The target is 3-hydroxyacyl-ACP dehydratase from Oligoflexus.

Target sequence: MVDFTAKDIVIAADHPCFAGHFPGHPIFPAVAQIDLVLDLLQKHCNQPLTAVEISKAKFPAPIVPGTTIHVAIKRQDQMVTWQILNSDRIYSTGTLKIAVNSSTQLQ

Starting nanobody (VHH), numbered sequentially along the chain: EVQLVESGGGLVQAGGSLRLSCVASGIDIEDDLLAWYRQPPGNERDWVATIWDDDTMYADSVKGRFTVSRDNAKNTLYLQMNSLEPEDTATYYCWDLDSNIWGQGTLVTVSS

Every structure and binding outcome here comes from prediction, and none has been measured.

## Round 1

Problem: How does the starting nanobody respond to p.Thr50Phe in CDR2 with p.Trp95Ile and p.Asp98Tyr in CDR3?

Solution: Predicted binding is far weaker. Originally, Thr50 hydrogen-bonds to target Gln83, Trp95 rests on target Ile90, and Asp98 forms a salt bridge with target Lys58. The edits remove the hydroxyl, ring and charge involved, but no reliable pose emerges and no single edit can be blamed.

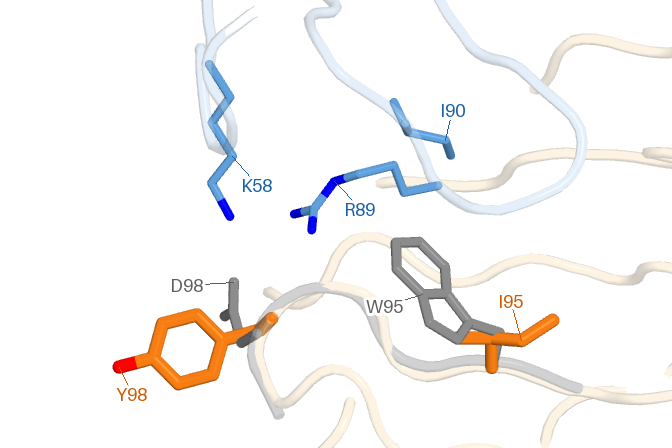
Edits p.Asp98Tyr and p.Trp95Ile are overlaid on the earlier pose, with old side chains gray, new ones orange, and target Lys58, Arg89 and Ile90 blue. Throughout, dashed lines are the polar contacts of just the one model drawn; a bond that most other predictions lack is treated as absent in the text.

## Round 2

Problem: What does p.Thr56Ile do in CDR2?

Solution: It is expected to reduce affinity. Thr56 makes a backbone hydrogen bond to target Lys74, which isoleucine could also make. The variant's placement is uncertain, leaving the loss unexplained.

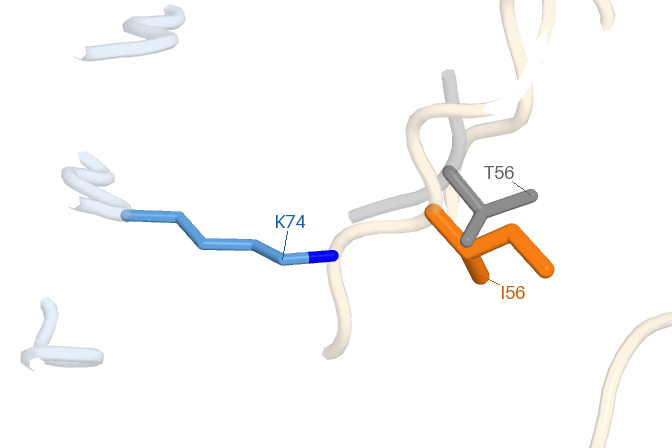
Edit p.Thr56Ile is shown beside target Lys74.

## Round 3

Problem: What happens when p.Leu97Gln puts an amide in CDR3?

Solution: The variant underperforms badly in silico. Leu97 lies against target Pro60, whereas the glutamine version finds no dependable pose. Proline's nonpolar ring probably offers an amide little in return for shedding water.

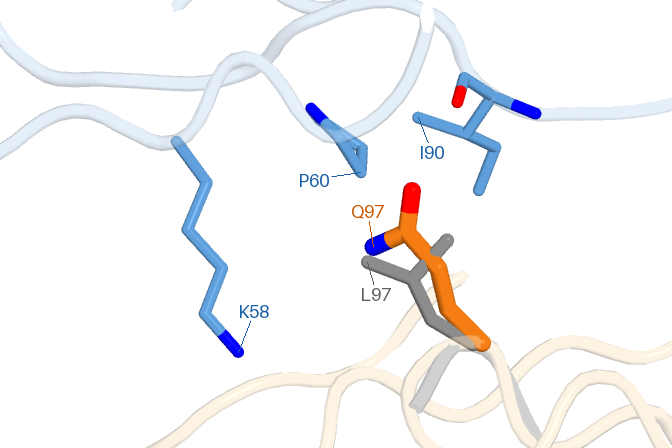
Edit p.Leu97Gln is overlaid on the earlier pose near target Lys58, Pro60 and Ile90.

## Round 4

Problem: How does a shorter amide, p.Leu97Asn, compare with the starting leucine?

Solution: It gives a much poorer predicted binder. No convincing arrangement replaces leucine's contact with target Pro60, suggesting that glutamine's length was not the whole difficulty.

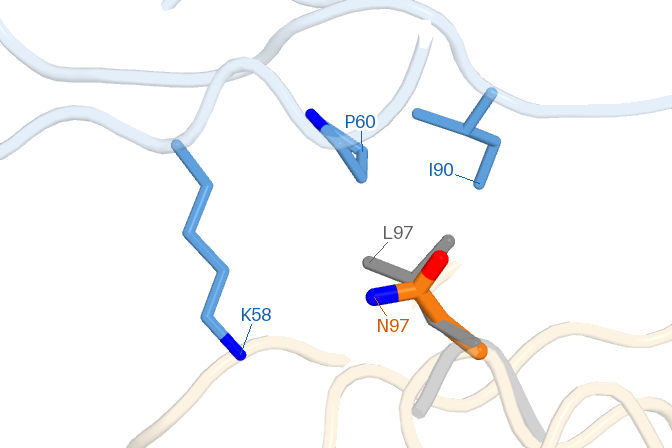
Edit p.Leu97Asn is superimposed on the earlier pose by target Lys58, Pro60 and Ile90.

## Round 5

Problem: And what of a negative charge there, p.Leu97Glu?

Solution: Predicted binding is again far weaker. Although target Lys58 is nearby, the variant cannot be placed reliably. Together, these edits suggest that the spot beside target Pro60 disfavors polar side chains.

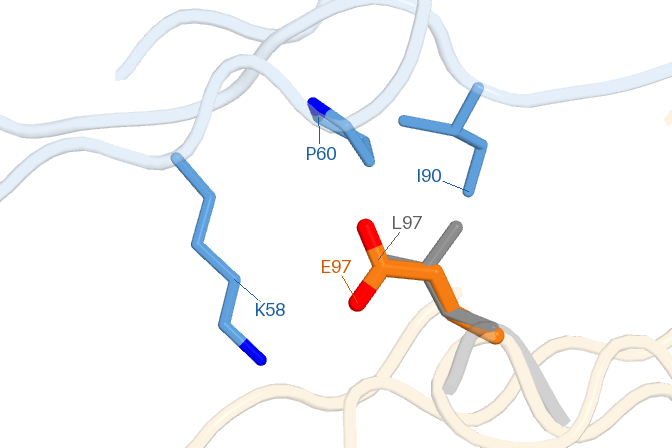
Edit p.Leu97Glu is laid over the earlier pose with target Lys58, Pro60 and Ile90.

## Round 6

Problem: What follows from trimming the same side chain to a methyl group with p.Leu97Ala?

Solution: The edit is expected to enhance affinity and is carried forward. Ala97 still touches target Pro60. Binder Asp31 gains a backbone hydrogen bond to target Lys58, while binder Leu33 and Thr50 now reach target Ile90. A smaller nonpolar residue may let the surfaces settle closer together.

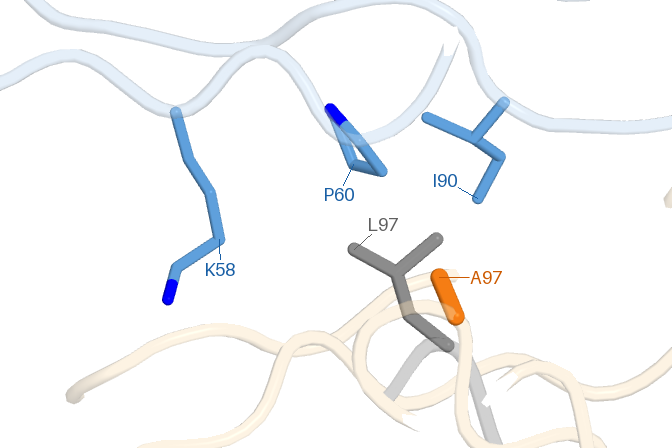
Edit p.Leu97Ala appears with target Lys58, Pro60 and Ile90.

## Round 7

Problem: What is the net effect of p.Ala35Ile in CDR1, p.Trp52Ala in CDR2 and p.Trp95Ile in CDR3?

Solution: Predicted binding is about unchanged, and the edits are not kept. Ile35 presses on target Ile90, which alanine only grazed, and binder Arg45 gains a salt bridge to target Asp88. However, Trp52's contacts with target Lys56, Ala57, Lys58 and Thr93 disappear, as do Trp95's with target Arg89 and Ile90. Binder Thr50 and Ala97 also lose packing. Gains and losses may cancel.

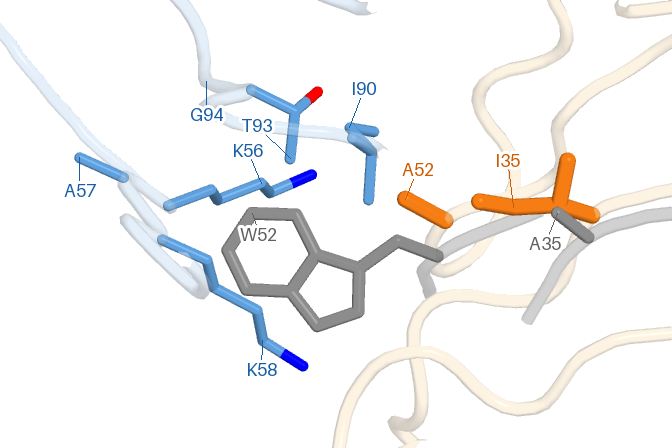
Edits p.Trp52Ala and p.Ala35Ile appear with target Lys56, Lys58, Ile90 and Thr93.

## Round 8

Problem: How does an acid in place of a CDR2 aromatic, p.Trp52Glu, fare?

Solution: It greatly underperforms the best design so far in silico, with no trustworthy pose. Trp52 covers target Lys56, Ala57, Lys58 and Thr93. Lysines have long hydrocarbon stems, so this patch may suit a nonpolar partner despite its positive charge.

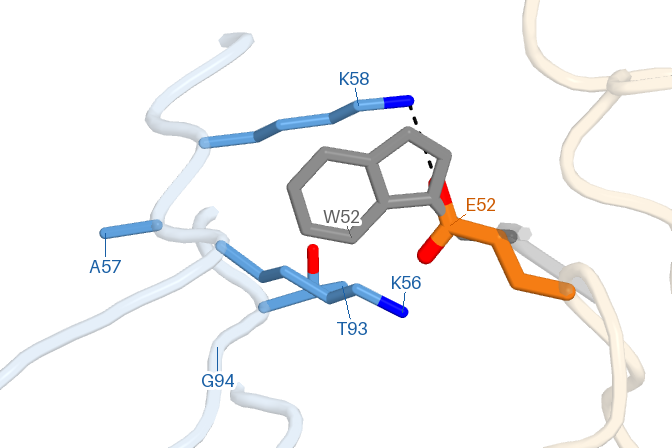
Edit p.Trp52Glu is shown with target Lys56, Ala57, Lys58 and Thr93.

## Round 9

Problem: What does p.Thr56Ile do now that the binder carries Ala97?

Solution: It is expected to reduce affinity sharply. The backbone hydrogen bond to target Lys74 survives, but binder Thr50 and Ala97 lose their respective contacts with target Ile90 and Pro60. The larger side chain may shift how the nanobody sits.

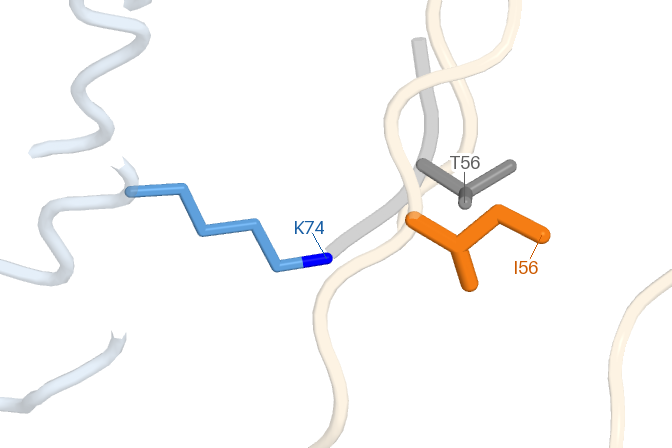
Edit p.Thr56Ile is drawn next to target Lys74.

## Round 10

Problem: What comes of combining p.Asp31Ser in CDR1 with p.Trp52Tyr and p.Asp53Gln in CDR2?

Solution: This is a far poorer predicted binder, with no settled pose. Neutral glutamine cannot reproduce Asp53's salt bridge to target Lys56. Yet Trp52's broad packing and Asp31's backbone bond to target Lys58 are also at stake, so the cause remains open.

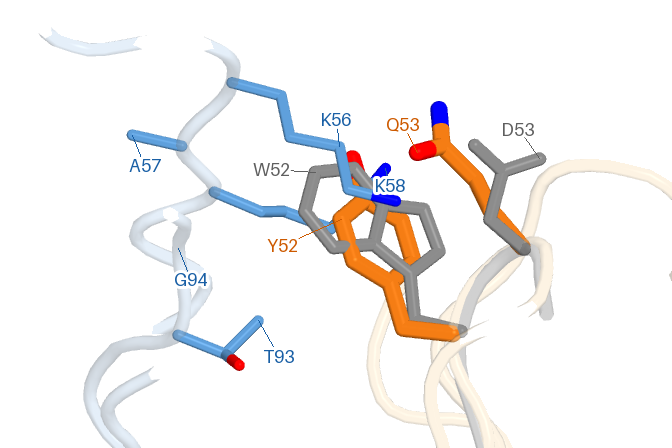
Edits p.Trp52Tyr and p.Asp53Gln are overlaid on the earlier pose near target Lys56, Lys58 and Thr93.

## Round 11

Problem: Where do p.Leu33Ile and p.Ala35Leu in CDR1, with p.Asp53Glu in CDR2, take the design?

Solution: Predicted binding is stronger, and all three edits are kept. Leu35 meets target Ile90, which alanine hardly reached. Position 33 trades target Ile90 for Lys58 while retaining Thr93, and Glu53 keeps the salt bridge to target Lys56 and adds packing against it. Binder Thr50 and Ala97 lose some packing. Filling the space beside target Ile90 plausibly helps, though no edit is tested alone.

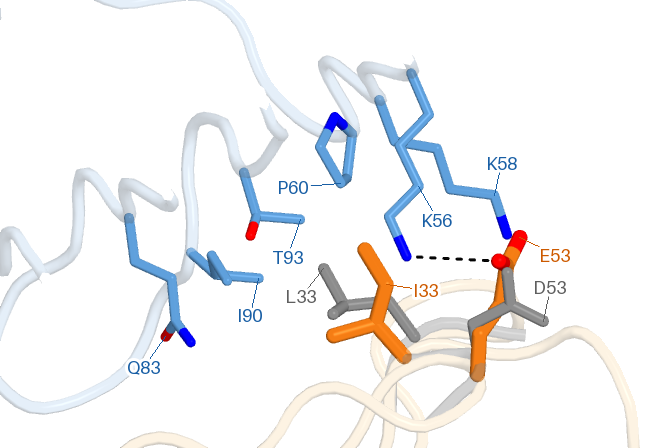
Edits p.Leu33Ile and p.Asp53Glu appear with target Lys56, Lys58, Ile90 and Thr93.

## Round 12

Problem: Does exchanging isomers in CDR1, p.Leu35Ile, make a difference?

Solution: Yes, the variant underperforms in silico. Both residues touch target Ile90, so the contacts do not explain why. Leucine, which branches farther from the backbone, may simply fit better.

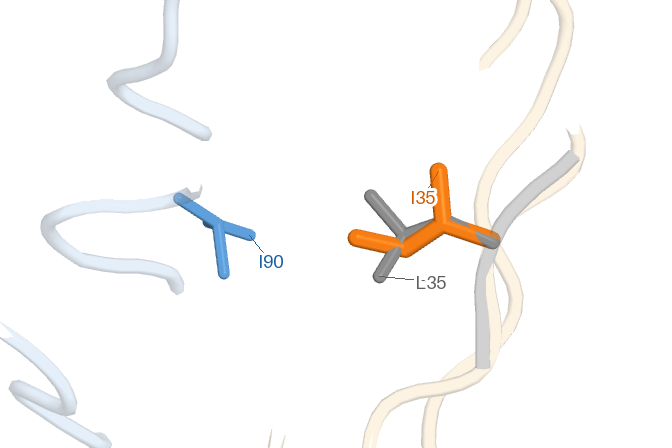
Edit p.Leu35Ile is shown beside target Ile90.

## Round 13

Problem: What results from an edit in each CDR, namely p.Asp31Thr, p.Thr56Val and p.Ala97Tyr?

Solution: The set is expected to reduce affinity greatly and yields no credible pose. Asp31 and Thr56 had bonded through their backbones to target Lys58 and Lys74, while Ala97 brushed target Pro60 and Ile90. Tyrosine may crowd that spot, but its effect cannot be separated from the others.

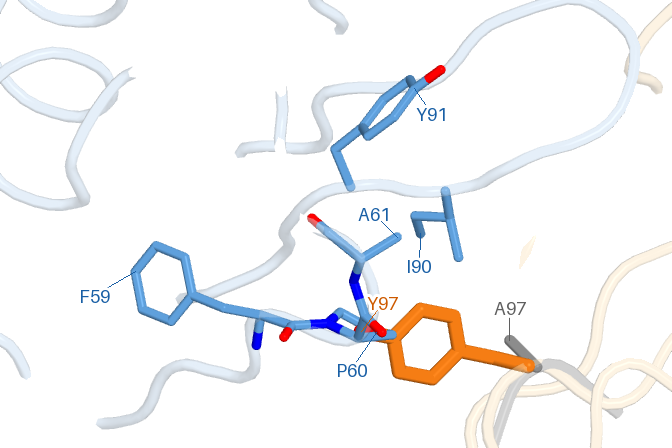
Edit p.Ala97Tyr is superimposed on the earlier pose near target Pro60, Ile90 and Tyr91.

## Round 14

Problem: How about p.Thr50Ser in CDR2 with p.Trp95Asp and p.Ala97Phe in CDR3?

Solution: Predicted binding is much weaker. Ser50 keeps the hydrogen bond to target Gln83 but loses the packing. Asp95 gives up tryptophan's contacts with target Asp88, Arg89 and Ile90, and binder Asp98 loses its salt bridge to target Lys58. New contacts from Phe97 to target Pro60 and binder Ile33 to target Ile90 apparently cannot compensate.

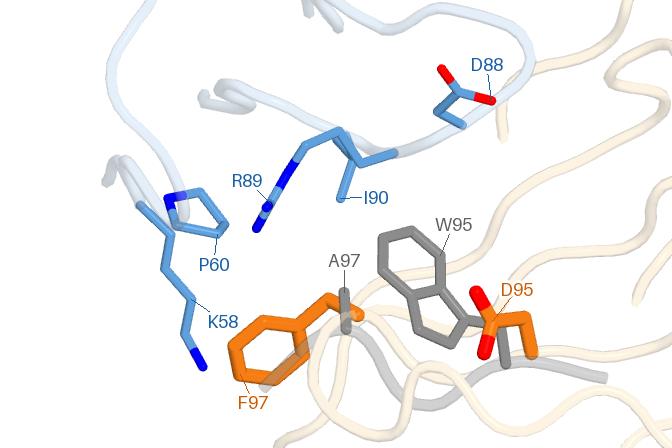
Edits p.Ala97Phe and p.Trp95Asp appear with target Pro60, Asp88, Arg89 and Ile90.

## Round 15

Problem: What happens when p.Asp98Thr removes a charge from CDR3?

Solution: The result is a poorer predicted binder. Asp98 both lies against target Lys58 and pairs with its charge, while Thr98 makes no lasting contact. Binder Asp31 also loses its backbone bond to that lysine, suggesting that the salt bridge helps hold this region together.

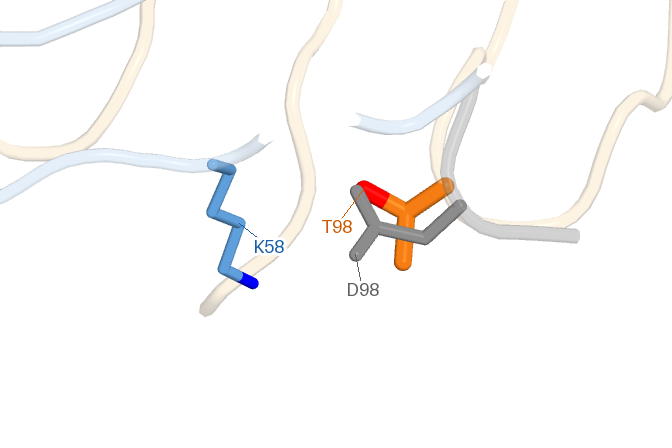
Edit p.Asp98Thr is drawn with target Lys58.

## Round 16

Problem: How does the design fare with p.Asp31Glu in CDR1 plus p.Thr56Val and p.Met57Trp in CDR2?

Solution: It outperforms the best design so far in silico and replaces it. Glu31 and Val56 preserve the backbone bonds to target Lys58 and Lys74. Trp57 covers methionine's patch of target Ala72, Ile73, Thr81, Trp82 and Gln83 and extends to Lys74. Binder Ile33 and Ala97 pick up target Ile90 and Pro60 respectively, while binder Lys63 loses packing against target Asp3. A broad ring may suit these strands, though credit belongs to the whole set.

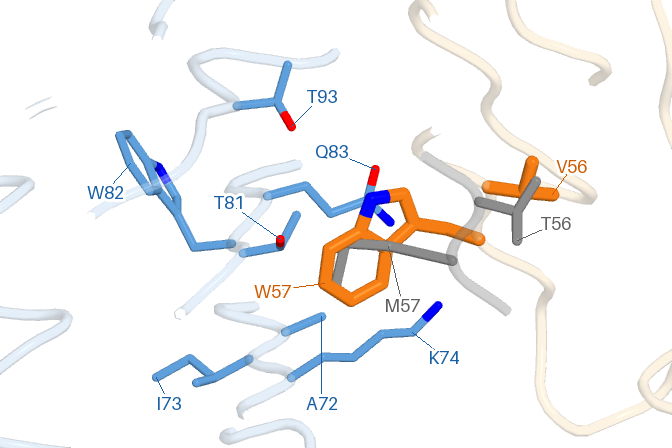
Edits p.Met57Trp and p.Thr56Val appear with target Ala72, Lys74, Thr81 and Gln83.

## Round 17

Problem: What do p.Leu35Glu in CDR1 and p.Trp52Ile and p.Glu53Ser in CDR2 do together?

Solution: They are expected to reduce affinity steeply, and the pose becomes uncertain. A charge replaces leucine beside target Ile90, the ring over target Lys56 to Lys58 is removed, and serine cannot form the salt bridge to target Lys56. Any of these could contribute.

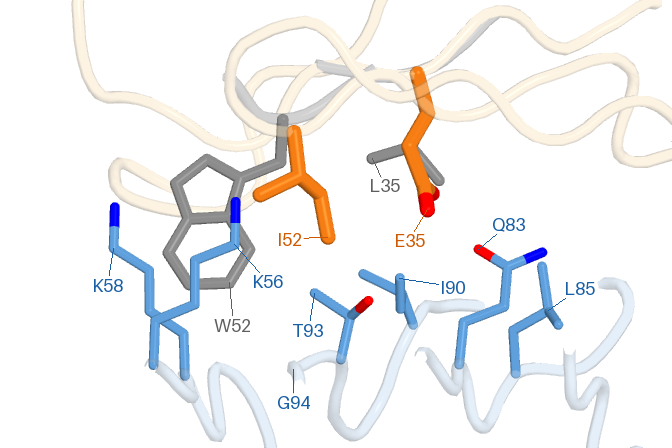
Edits p.Trp52Ile and p.Leu35Glu are laid over the earlier pose with target Lys56, Lys58, Ile90 and Thr93.

## Round 18

Problem: What does a smaller aromatic ring in CDR3, p.Trp95Phe, bring?

Solution: It gives a better predicted binder and is carried forward. Phe95 stays against target Arg89 but leaves Ile90. In the binder's framework, Tyr37 gains a hydrogen bond to the backbone of target Arg89, and Arg45 gains a salt bridge to target Asp88. The smaller ring may allow the framework to approach.

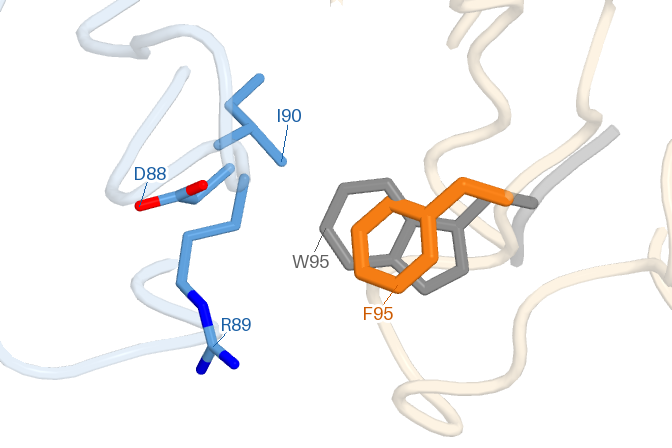
Edit p.Trp95Phe is shown with target Asp88, Arg89 and Ile90.

## Round 19

Problem: How is a positive charge in CDR1, p.Leu35Lys, received?

Solution: Predicted binding is far weaker, and no reliable complex emerges. Leu35 makes a nonpolar contact with target Ile90, where burying lysine's charge would probably be costly.

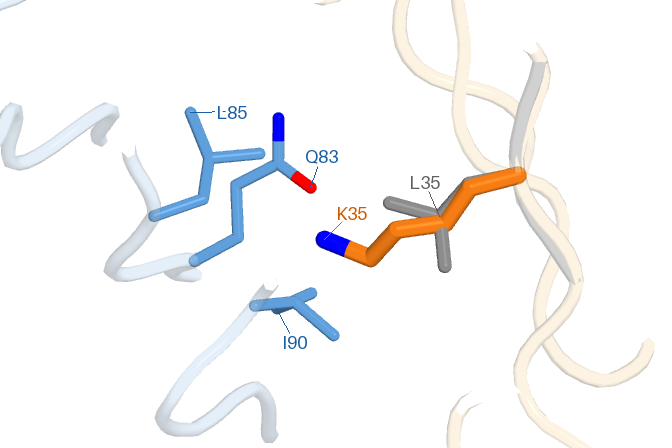
Edit p.Leu35Lys is overlaid on the earlier pose near target Gln83, Leu85 and Ile90.

## What this target wants

The best design overall comes from round 18 and is a far better predicted binder than the start. It carries p.Asp31Glu, p.Leu33Ile, p.Ala35Leu, p.Asp53Glu, p.Thr56Val, p.Met57Trp, p.Trp95Phe and p.Leu97Ala.

Final sequence: EVQLVESGGGLVQAGGSLRLSCVASGIDIEEDILLWYRQPPGNERDWVATIWEDDVWYADSVKGRFTVSRDNAKNTLYLQMNSLEPEDTATYYCFDADSNIWGQGTLVTVSS

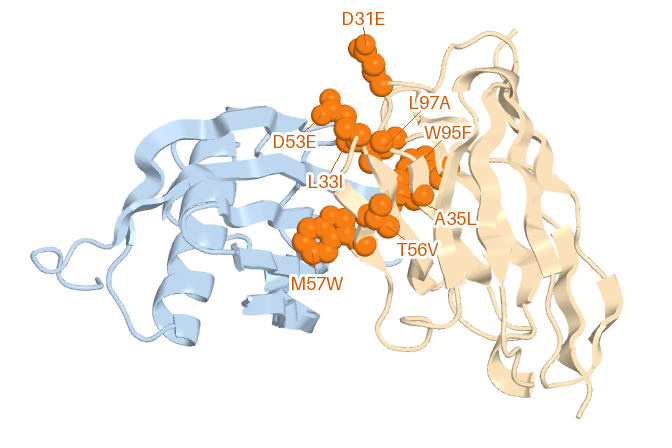
The whole final complex shows the target in pale blue, the binder in pale orange, and side chains that differ from the start as orange spheres.

The predictions favor nonpolar side chains of well-matched size across the target's strands. Binder Ile33 and Leu35 meet target Ile90, Phe95 lies against target Arg89, and a small Ala97 sits by target Pro60. Binder Trp52 covers target Lys56 to Lys58 and Thr93, while binder Trp57 spans the strands around target Lys74 and Gln83, although support for Ile33 and Trp57 comes only from combined edits.

Around this packing, the favored design keeps acids at binder positions 53 and 55 for target Lys56, and at 98 for target Lys58. Framework Arg45 and Lys63 pair with target Asp88 and Asp3. Binder Thr50 hydrogen-bonds to target Gln83, binder Tyr37 to the target's backbone, and binder positions 31 and 56 bond through their own backbones.

The predictions argue against amides or acids at binder position 97, charge at 35, glutamate at 52, isoleucine at 56 or in place of Leu35, and loss of the acid at 98. They also caution against assuming that more bulk helps, since at 95 and 97 a smaller side chain of similar character gives stronger predicted binding along with new contacts elsewhere.